# Mutating a nanobody against an Xcc1710-like protein

The target is the Xcc1710-like domain-containing protein from Thiothrix.

Target sequence: MQFSEDQPQAAYLIQAYDSGWVQIQNQRLTRPFIVSGQTLISDWVTTSFEELQTEHLQALFALKPEVILIGCGDSPSLPTPAIYRALVEHGIGFELMTTDAACRTYTILLAEGRSVAAALFP

Starting nanobody, numbered sequentially along the chain: DVQLVESGGGLVQPGGSLRLSCAASESSLRYFYMAWYRQGPGEQRELVAVIYSDDYTQYADSVKGRFTISRDNAKNMVYLLMSNLRPEDTAVYYCNRWSGEPWGQGTQVTVSS

Modelled complex:
Amino acid sequence: MQFSEDQPQAAYLIQAYDSGWVQIQNQRLTRPFIVSGQTLISDWVTTSFEELQTEHLQALFALKPEVILIGCGDSPSLPTPAIYRALVEHGIGFELMTTDAACRTYTILLAEGRSVAAALFP
Amino acid sequence: DVQLVESGGGLVQPGGSLRLSCAASESSLRYFYMAWYRQGPGEQRELVAVIYSDDYTQYADSVKGRFTISRDNAKNMVYLLMSNLRPEDTAVYYCNRWSGEPWGQGTQVTVSS
């Protein structure tokens, strides 16, 4: 892993994680959210990951990242077929994982200067 | 609000080892992404190692295989074990949260034959 000498300015950096919350900019977020280096959507959806609908993905796609991360909660979970198809058909590389792993991967990719957007279920 | 104090630095010969310690006095470090940084003479501060809240670790290429970051949540401590030290590892070493504030005084490591 190659570290930059400076932290990205104005970037939304994940600071801390535990089950049920993620800390960004000294705020603990407990509801599903979308984050990228320049955007935070803190009231994204009120559904669980299992109840996610394809129209909810539009906010994520609109950020036009190079990589999409989806943190599906504390345990691995499969998306519905409709969600999986929508992700594949959109054509941006994506990864599904636990929220803890997604937070770490987001942090790594952001530090490397990559364009990443993460949809995270705390 | 977290006060971090670095210690364990010193003068060591090339090839030697040191363990640096980072103590927090008031707030738990358990949930935070924590890091060691270093700043050599006339250089910019650089990130050396990161430990995440789940104890996953990452290292700068220059120290990979030689340095180990760890934490002890019960003692509220973060450590950097440095092995096979080289003259270019000479720097002031700082422990901090990923957000990078506030900086402590650091601990000096000098590697000299």

All structures and outcomes here are computed, with each verdict coming from a score of the predicted interface rather than an experiment.

## Trial 1: Y52→F

What happens when Y52, in the binder's CDR2 loop, loses its hydroxyl to become phenylalanine?

Result: Predicted affinity rises sharply, and this design becomes the running best. The starting nanobody has no reliable placement on the target, whereas F52 rests against the target's helical residues R104, T107 and I108. Their nonpolar portions plausibly suit a ring with no hydroxyl to bury.

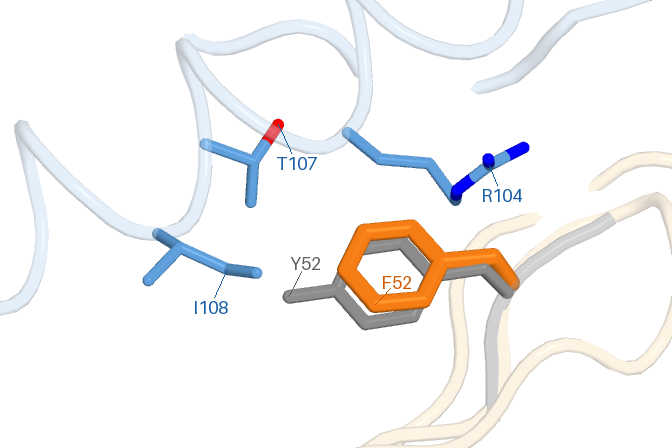
Y52→F beside target R104, T107 and I108, with the old side chain gray, the new one orange and target residues blue. Only one of the repeated predictions is pictured each time, with dashes for its possible hydrogen bonds; the text goes by what most predictions agree on, which may be fewer bonds.

## Trial 2: Y33→N + S99→D

How does the binder fare with asparagine at 33 in CDR1 and aspartate at 99 in CDR3?

Result: Computed binding goes down steeply, and neither mutation is kept. Binder Y33 lies against target I14, Y17 and T107 and pairs backbones with Q15, which binder S99 also touches. The variant cannot be placed with confidence, so either the lost ring or the added charge could be responsible.

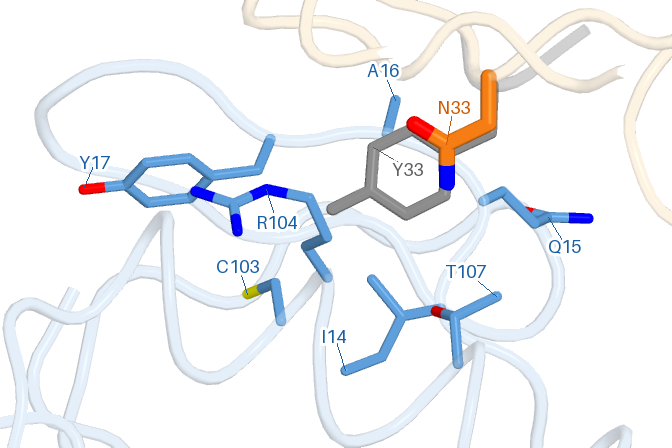
Y33→N among target residues including I14, Q15, Y17 and T107.

## Trial 3: S53→V

What does valine do in place of the binder's CDR2 serine, S53?

Result: The variant is far inferior by the score and is set aside. Serine hydrogen-bonds to the backbone of target Y17. Valine touches that residue but has no hydroxyl to make the bond, a likely cost. Binder Y33 also loses its contact with target Y17.

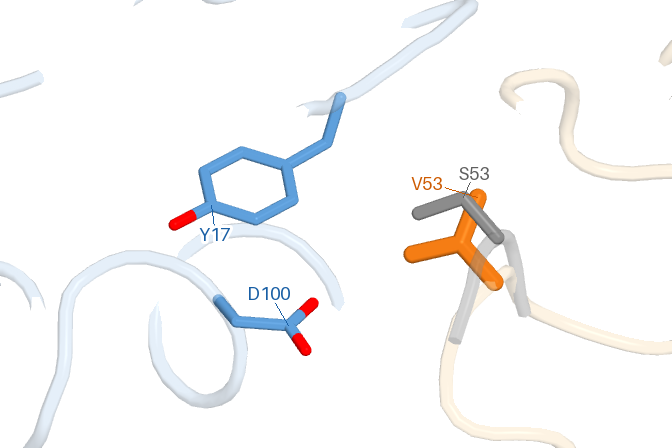
S53→V next to target Y17 and D100.

## Trial 4: S53→R + Y56→V

Suppose CDR2 takes arginine at 53 and valine at 56: which way does the prediction move?

Result: Predicted affinity falls a long way, so the running best stands. The mutations remove the serine that bonds to target Y17 and the ring that leans on target R104. Arginine might also be repelled by R104, but there is no dependable pose to show it.

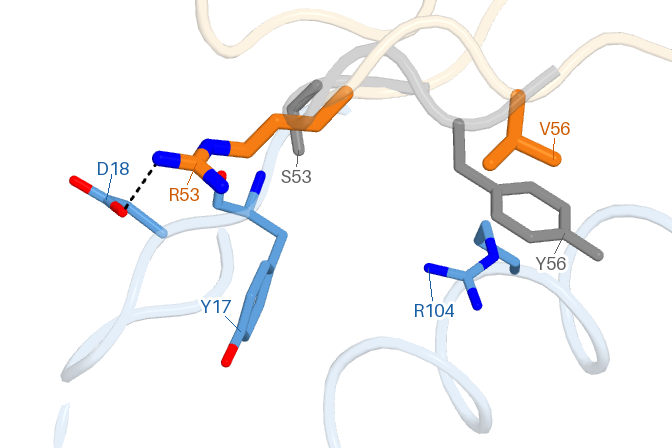
S53→R + Y56→V with target Y17, D18 and R104.

## Trial 5: Y33→S + S53→W

What if binder Y33 shrinks to serine while S53 grows to tryptophan?

Result: Computed binding goes down, and the pair is dropped. S33 retains the backbone bond to target Q15 but loses the ring's packing. W53 reaches target I14, A16, Y17, C103 and R104 and hydrogen-bonds to D100. It may partly replace the missing tyrosine, so a large residue can fit at 53, at least alongside a small one at 33.

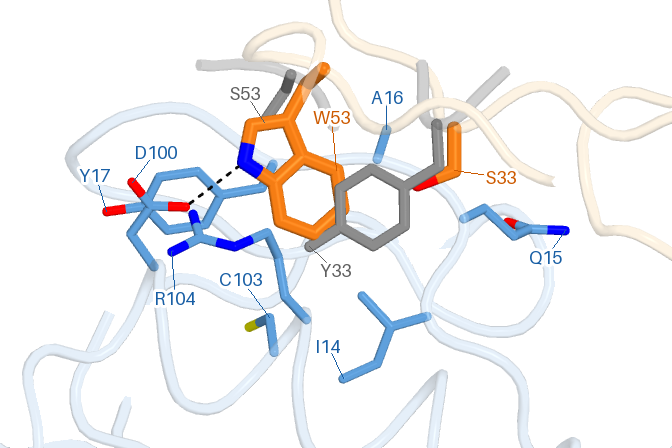
Y33→S + S53→W amid target residues including I14, Y17, D100 and R104.

## Trial 6: Y31→W + S53→Y

How do tryptophan at 31 in CDR1 and tyrosine at 53 in CDR2 affect the binder?

Result: By the score, this design is far inferior to the running best. Binder Y31 pairs backbones with target Y17 and sits against D18 and W21, while S53 bonds to the same strand. Larger rings may crowd that strand, though the variant's placement is too uncertain to tell.

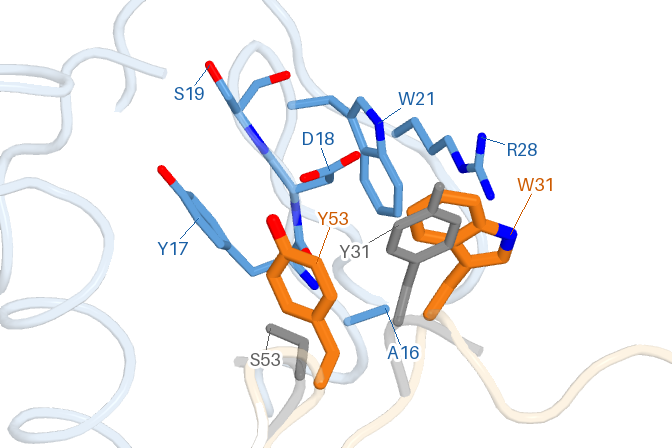
Y31→W + S53→Y laid onto the earlier design's pose, near target Y17, D18 and W21.

## Trial 7: Y33→N

What does asparagine at binder position 33 do on its own?

Result: Predicted affinity falls heavily, and Y33 stays. No convincing complex forms in the model, so this mutation is enough for a loss like that in trial 2, without S99→D. A short polar amide probably cannot cover target I14, Y17 and T107 as the ring does.

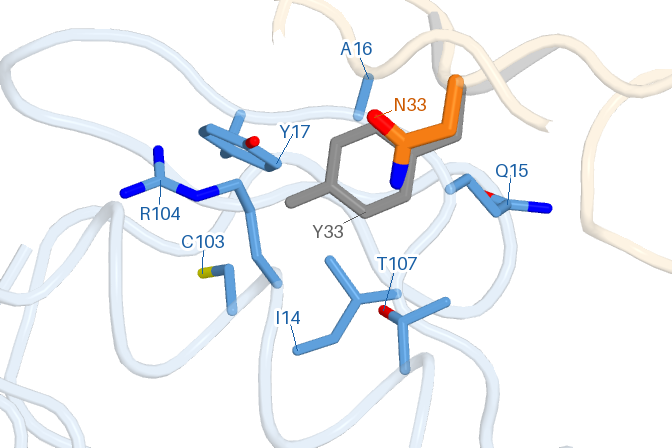
Y33→N with nearby target residues including I14, Y17 and T107.

## Trial 8: F32→N + S53→T

Where do asparagine at 32 in CDR1 and threonine at 53 in CDR2 leave the binder?

Result: Computed binding goes far down, and both mutations are discarded. In the running best, F32 covers target Q15 and A16, and S53 bonds to target Y17. The variant has no trustworthy pose, and this trial alone cannot divide the blame.

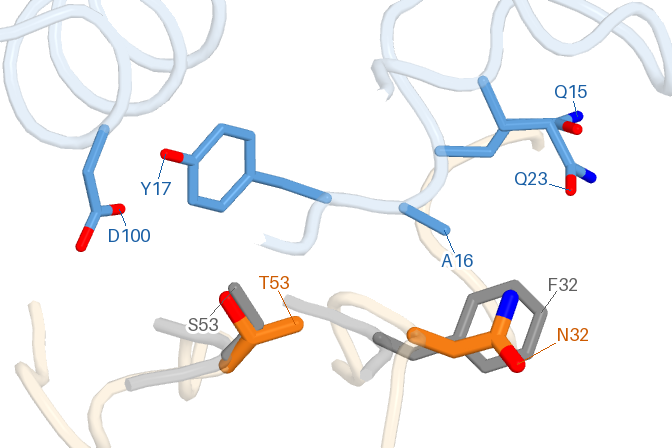
F32→N + S53→T near target Q15, A16, Y17, Q23 and D100.

## Trial 9: S53→T

And if binder S53 becomes threonine while F32 stays?

Result: The design is far inferior by the score, so serine remains. Threonine has a hydroxyl too, yet it only grazes target Y17 and D100 and lacks the backbone bond. Binder Y33 also comes away from target Y17. The extra methyl may keep the hydroxyl from lining up.

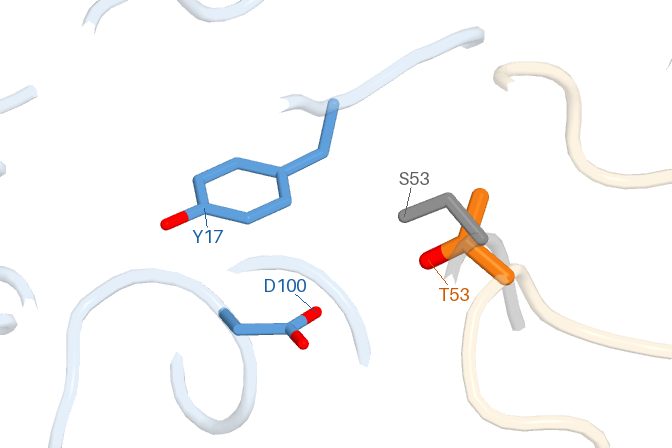
S53→T beside target Y17 and D100.

## Trial 10: Y31→H + W98→Y

What comes of smaller rings in the binder, histidine at 31 in CDR1 and tyrosine at 98 in CDR3?

Result: Predicted affinity rises, and both mutations join the running best. H31 preserves the backbone bond with target Y17 and the contacts with D18 and W21. Y98 still meets target L13 and T107 but gives up A111.

Elsewhere, binder Y33 trades packing on target Y17 for Q15, and binder Y59 gains a backbone bond with target M1. The smaller rings may let the loops settle differently, but neither mutation can take the credit alone.

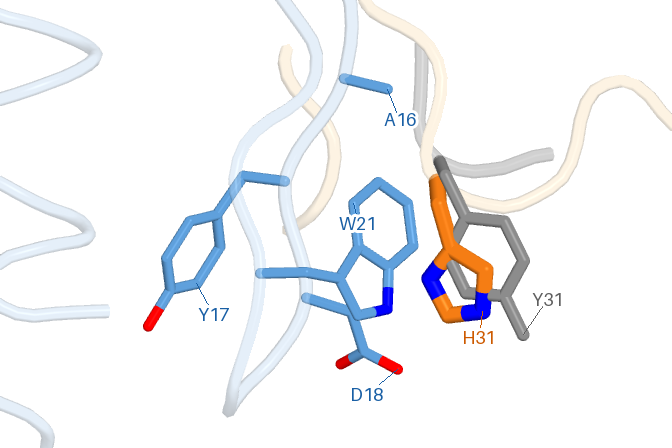
Y31→H against target A16, Y17, D18 and W21.

## Trial 11: S53→N + D54→Y

How does CDR2 respond to asparagine at 53 and tyrosine at 54?

Result: Computed binding drops sharply, leaving the running best as it is. N53 touches target Y17 without serine's hydrogen bond. Binder D54 forms a salt bridge with target R104, despite lying near the like-charged D100, while Y54 simply rests on D100. Losing both polar links probably outweighs any relief from repulsion. The contacts gained in trial 10 also disappear.

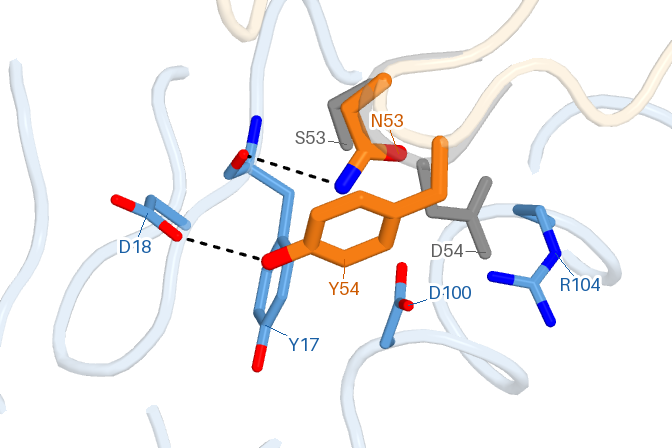
S53→N + D54→Y with target Y17, D18, D100 and R104.

## Trial 12: F32→N + Y59→K

What follows when binder F32 becomes asparagine and Y59, in CDR2, becomes lysine?

Result: Predicted affinity is about level, and the pair is not adopted. F32, which now lies on target A16 and Q23, gives way to an asparagine that just brushes Q15 and A16. K59 skims target M1 without the earlier backbone bond. These contacts seem dispensable here, unless the two mutations offset each other.

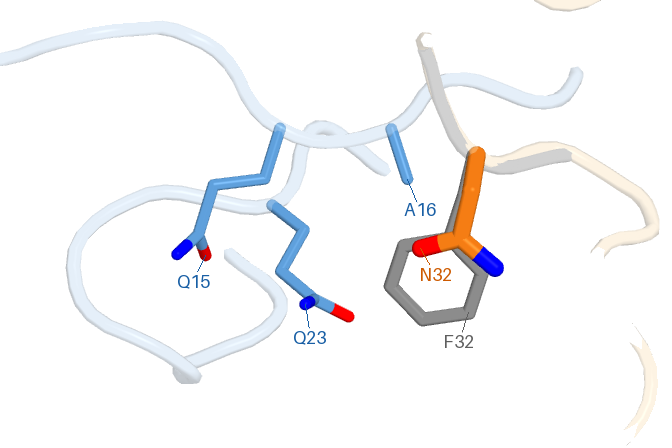
F32→N beside target Q15, A16 and Q23.

## Trial 13: F52→L + S99→A

What is the effect of leucine at 52 in CDR2 with alanine at 99 in CDR3?

Result: This pair is far inferior by the score and is left behind. Where F52 spans target R104, T107 and I108, leucine reaches only R104. A99 keeps serine's contact with target L13 and adds a backbone bond to Q15, and binder Y56 gains target I108. However, binder S53 and Y59 lose their bonds to the target. The flat ring may both cover the helix and position CDR2, although it is not tested alone.

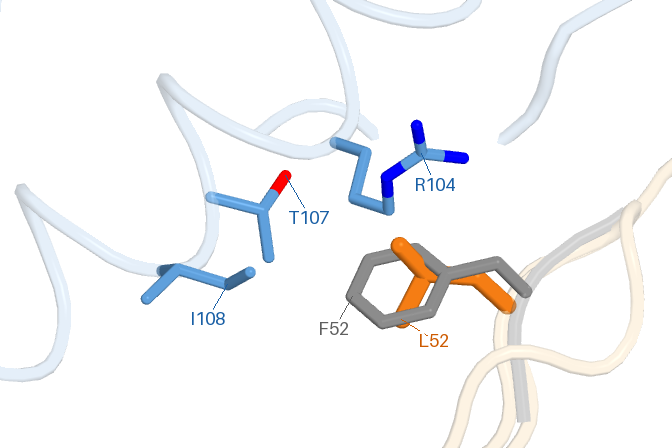
F52→L facing target R104, T107 and I108.

## Trial 14: Y33→L + Y98→F

How does the binder do when Y33 becomes leucine and Y98 becomes phenylalanine?

Result: Computed binding goes down a great deal, so both tyrosines stay. L33 keeps the backbone bond to target Q15 and contact with T107, but packs against Y17 instead of I14 and Q15. F98 loses target L13. Binder S53 and D54 gain contacts with target Y17, while Y59 and D61 lose their bonds to target M1. Being hydrophobic appears insufficient for this pair of positions.

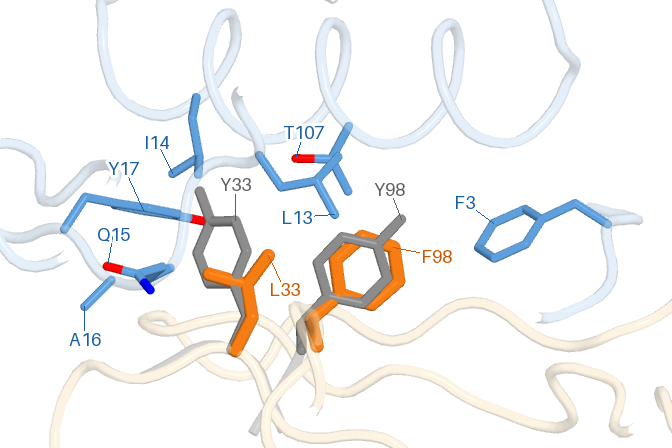
Y33→L + Y98→F among target residues including L13, I14, Q15, Y17 and T107.

## Trial 15: Y33→F

What if binder Y33 sheds just its hydroxyl?

Result: Predicted affinity falls, and tyrosine is retained. F33 keeps tyrosine's contacts and adds target A16 and Y17, while binder D61 gains packing against target M1. These contacts do not explain the decline.

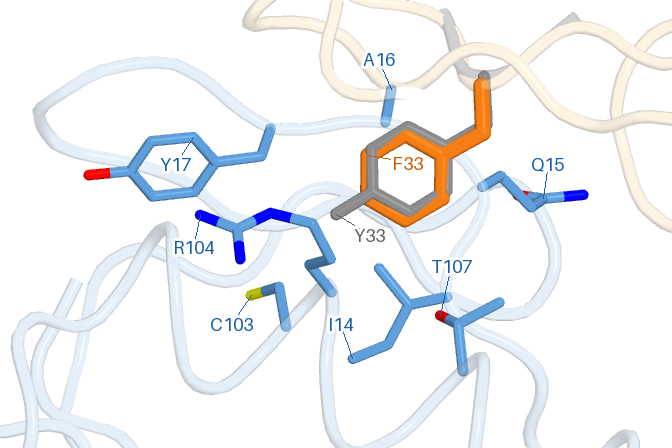
Y33→F with target residues including I14, Q15, A16, Y17 and T107.

## Trial 16: Q58→Y + Y98→P

What happens with tyrosine at 58 in CDR2 and proline at 98 in CDR3?

Result: Computed binding goes up, making this the running best. Binder Q58 touches target M1 and I108, whereas Y58 lies along helical I108 and E112. P98 leaves target T107, nestles against L13, I14 and Q15, and hydrogen-bonds through its backbone to Q15.

Broader cover of the helix and a stiffer CDR3 could each help, but their effects are not separated. The gain comes even though binder Y33, L47 and Y59 lose their links to target T107, F3 and M1, respectively.

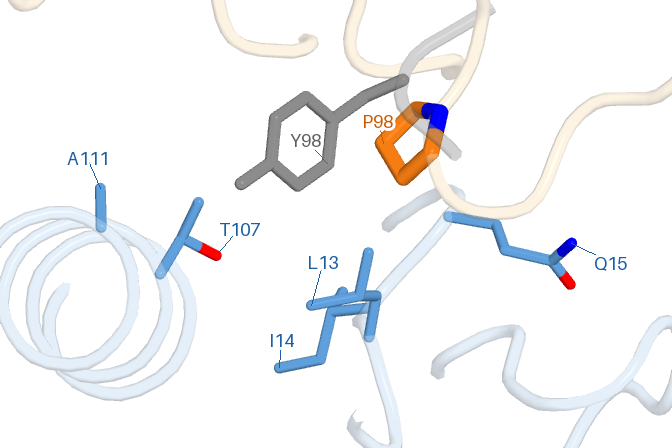
Y98→P near target L13, I14, Q15, T107 and A111.

## Trial 17: Y33→W + P98→Y

How does tryptophan at binder position 33 combine with a return to tyrosine at 98?

Result: Predicted affinity falls steeply, and neither mutation is carried forward. Y33 and P98 both engage target I14 and Q15, and replacing them leaves no credible pose. Since earlier designs accommodate Y98, the bulky tryptophan is the likelier cause, though it is not isolated.

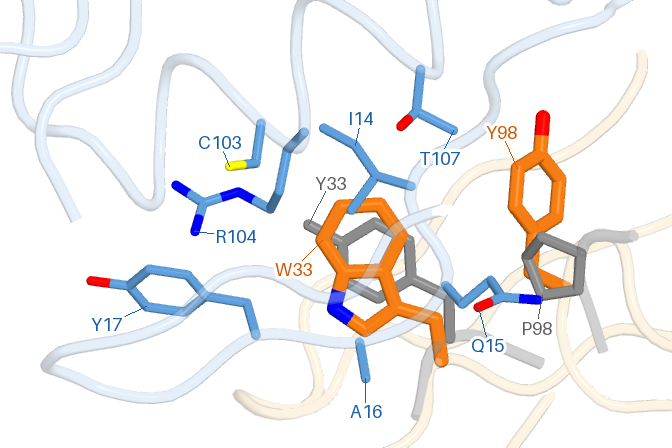
Y33→W + P98→Y with target residues including I14, Q15, Y17 and T107.

## The design with Y31→H + Y52→F + Q58→Y + W98→P

The best design overall comes from trial 16. It is far superior to the start by the score, and its interface is confidently predicted.

Final sequence: DVQLVESGGGLVQPGGSLRLSCAASESSLRHFYMAWYRQGPGEQRELVAVIFSDDYTYYADSVKGRFTISRDNAKNMVYLLMSNLRPEDTAVYYCNRPSGEPWGQGTQVTVSS

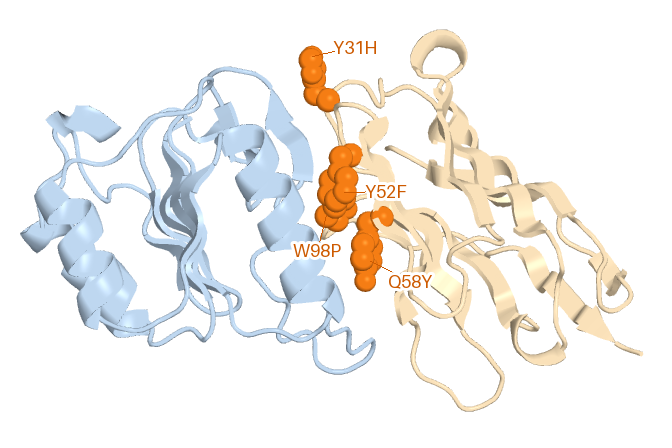
The whole final complex, with the target pale blue, the binder pale orange and side chains that differ from the start as orange spheres.

## What this target wants from a binder

Along the target's Q15 to D18 strand, the predictions favor hydrogen bonds from the backbones of binder H31, Y33 and P98 and from the side chain of S53. Tyrosine is preferred at 33 and serine at 53. Histidine at 31 and proline at 98 are each supported only as half of a pair.

On the target's helix, they favor phenylalanine at binder position 52 across R104, T107 and I108. Paired mutations also suggest an acidic residue at 54 and a ring at 56 to meet target R104, and tyrosine at 58 over target I108 and E112. Binder positions 32 and 59 appear more forgiving.

The mutations to avoid are above all those at binder positions 33 and 53. Every variant that alters either lowers predicted affinity, even with substitutes as similar as phenylalanine and threonine.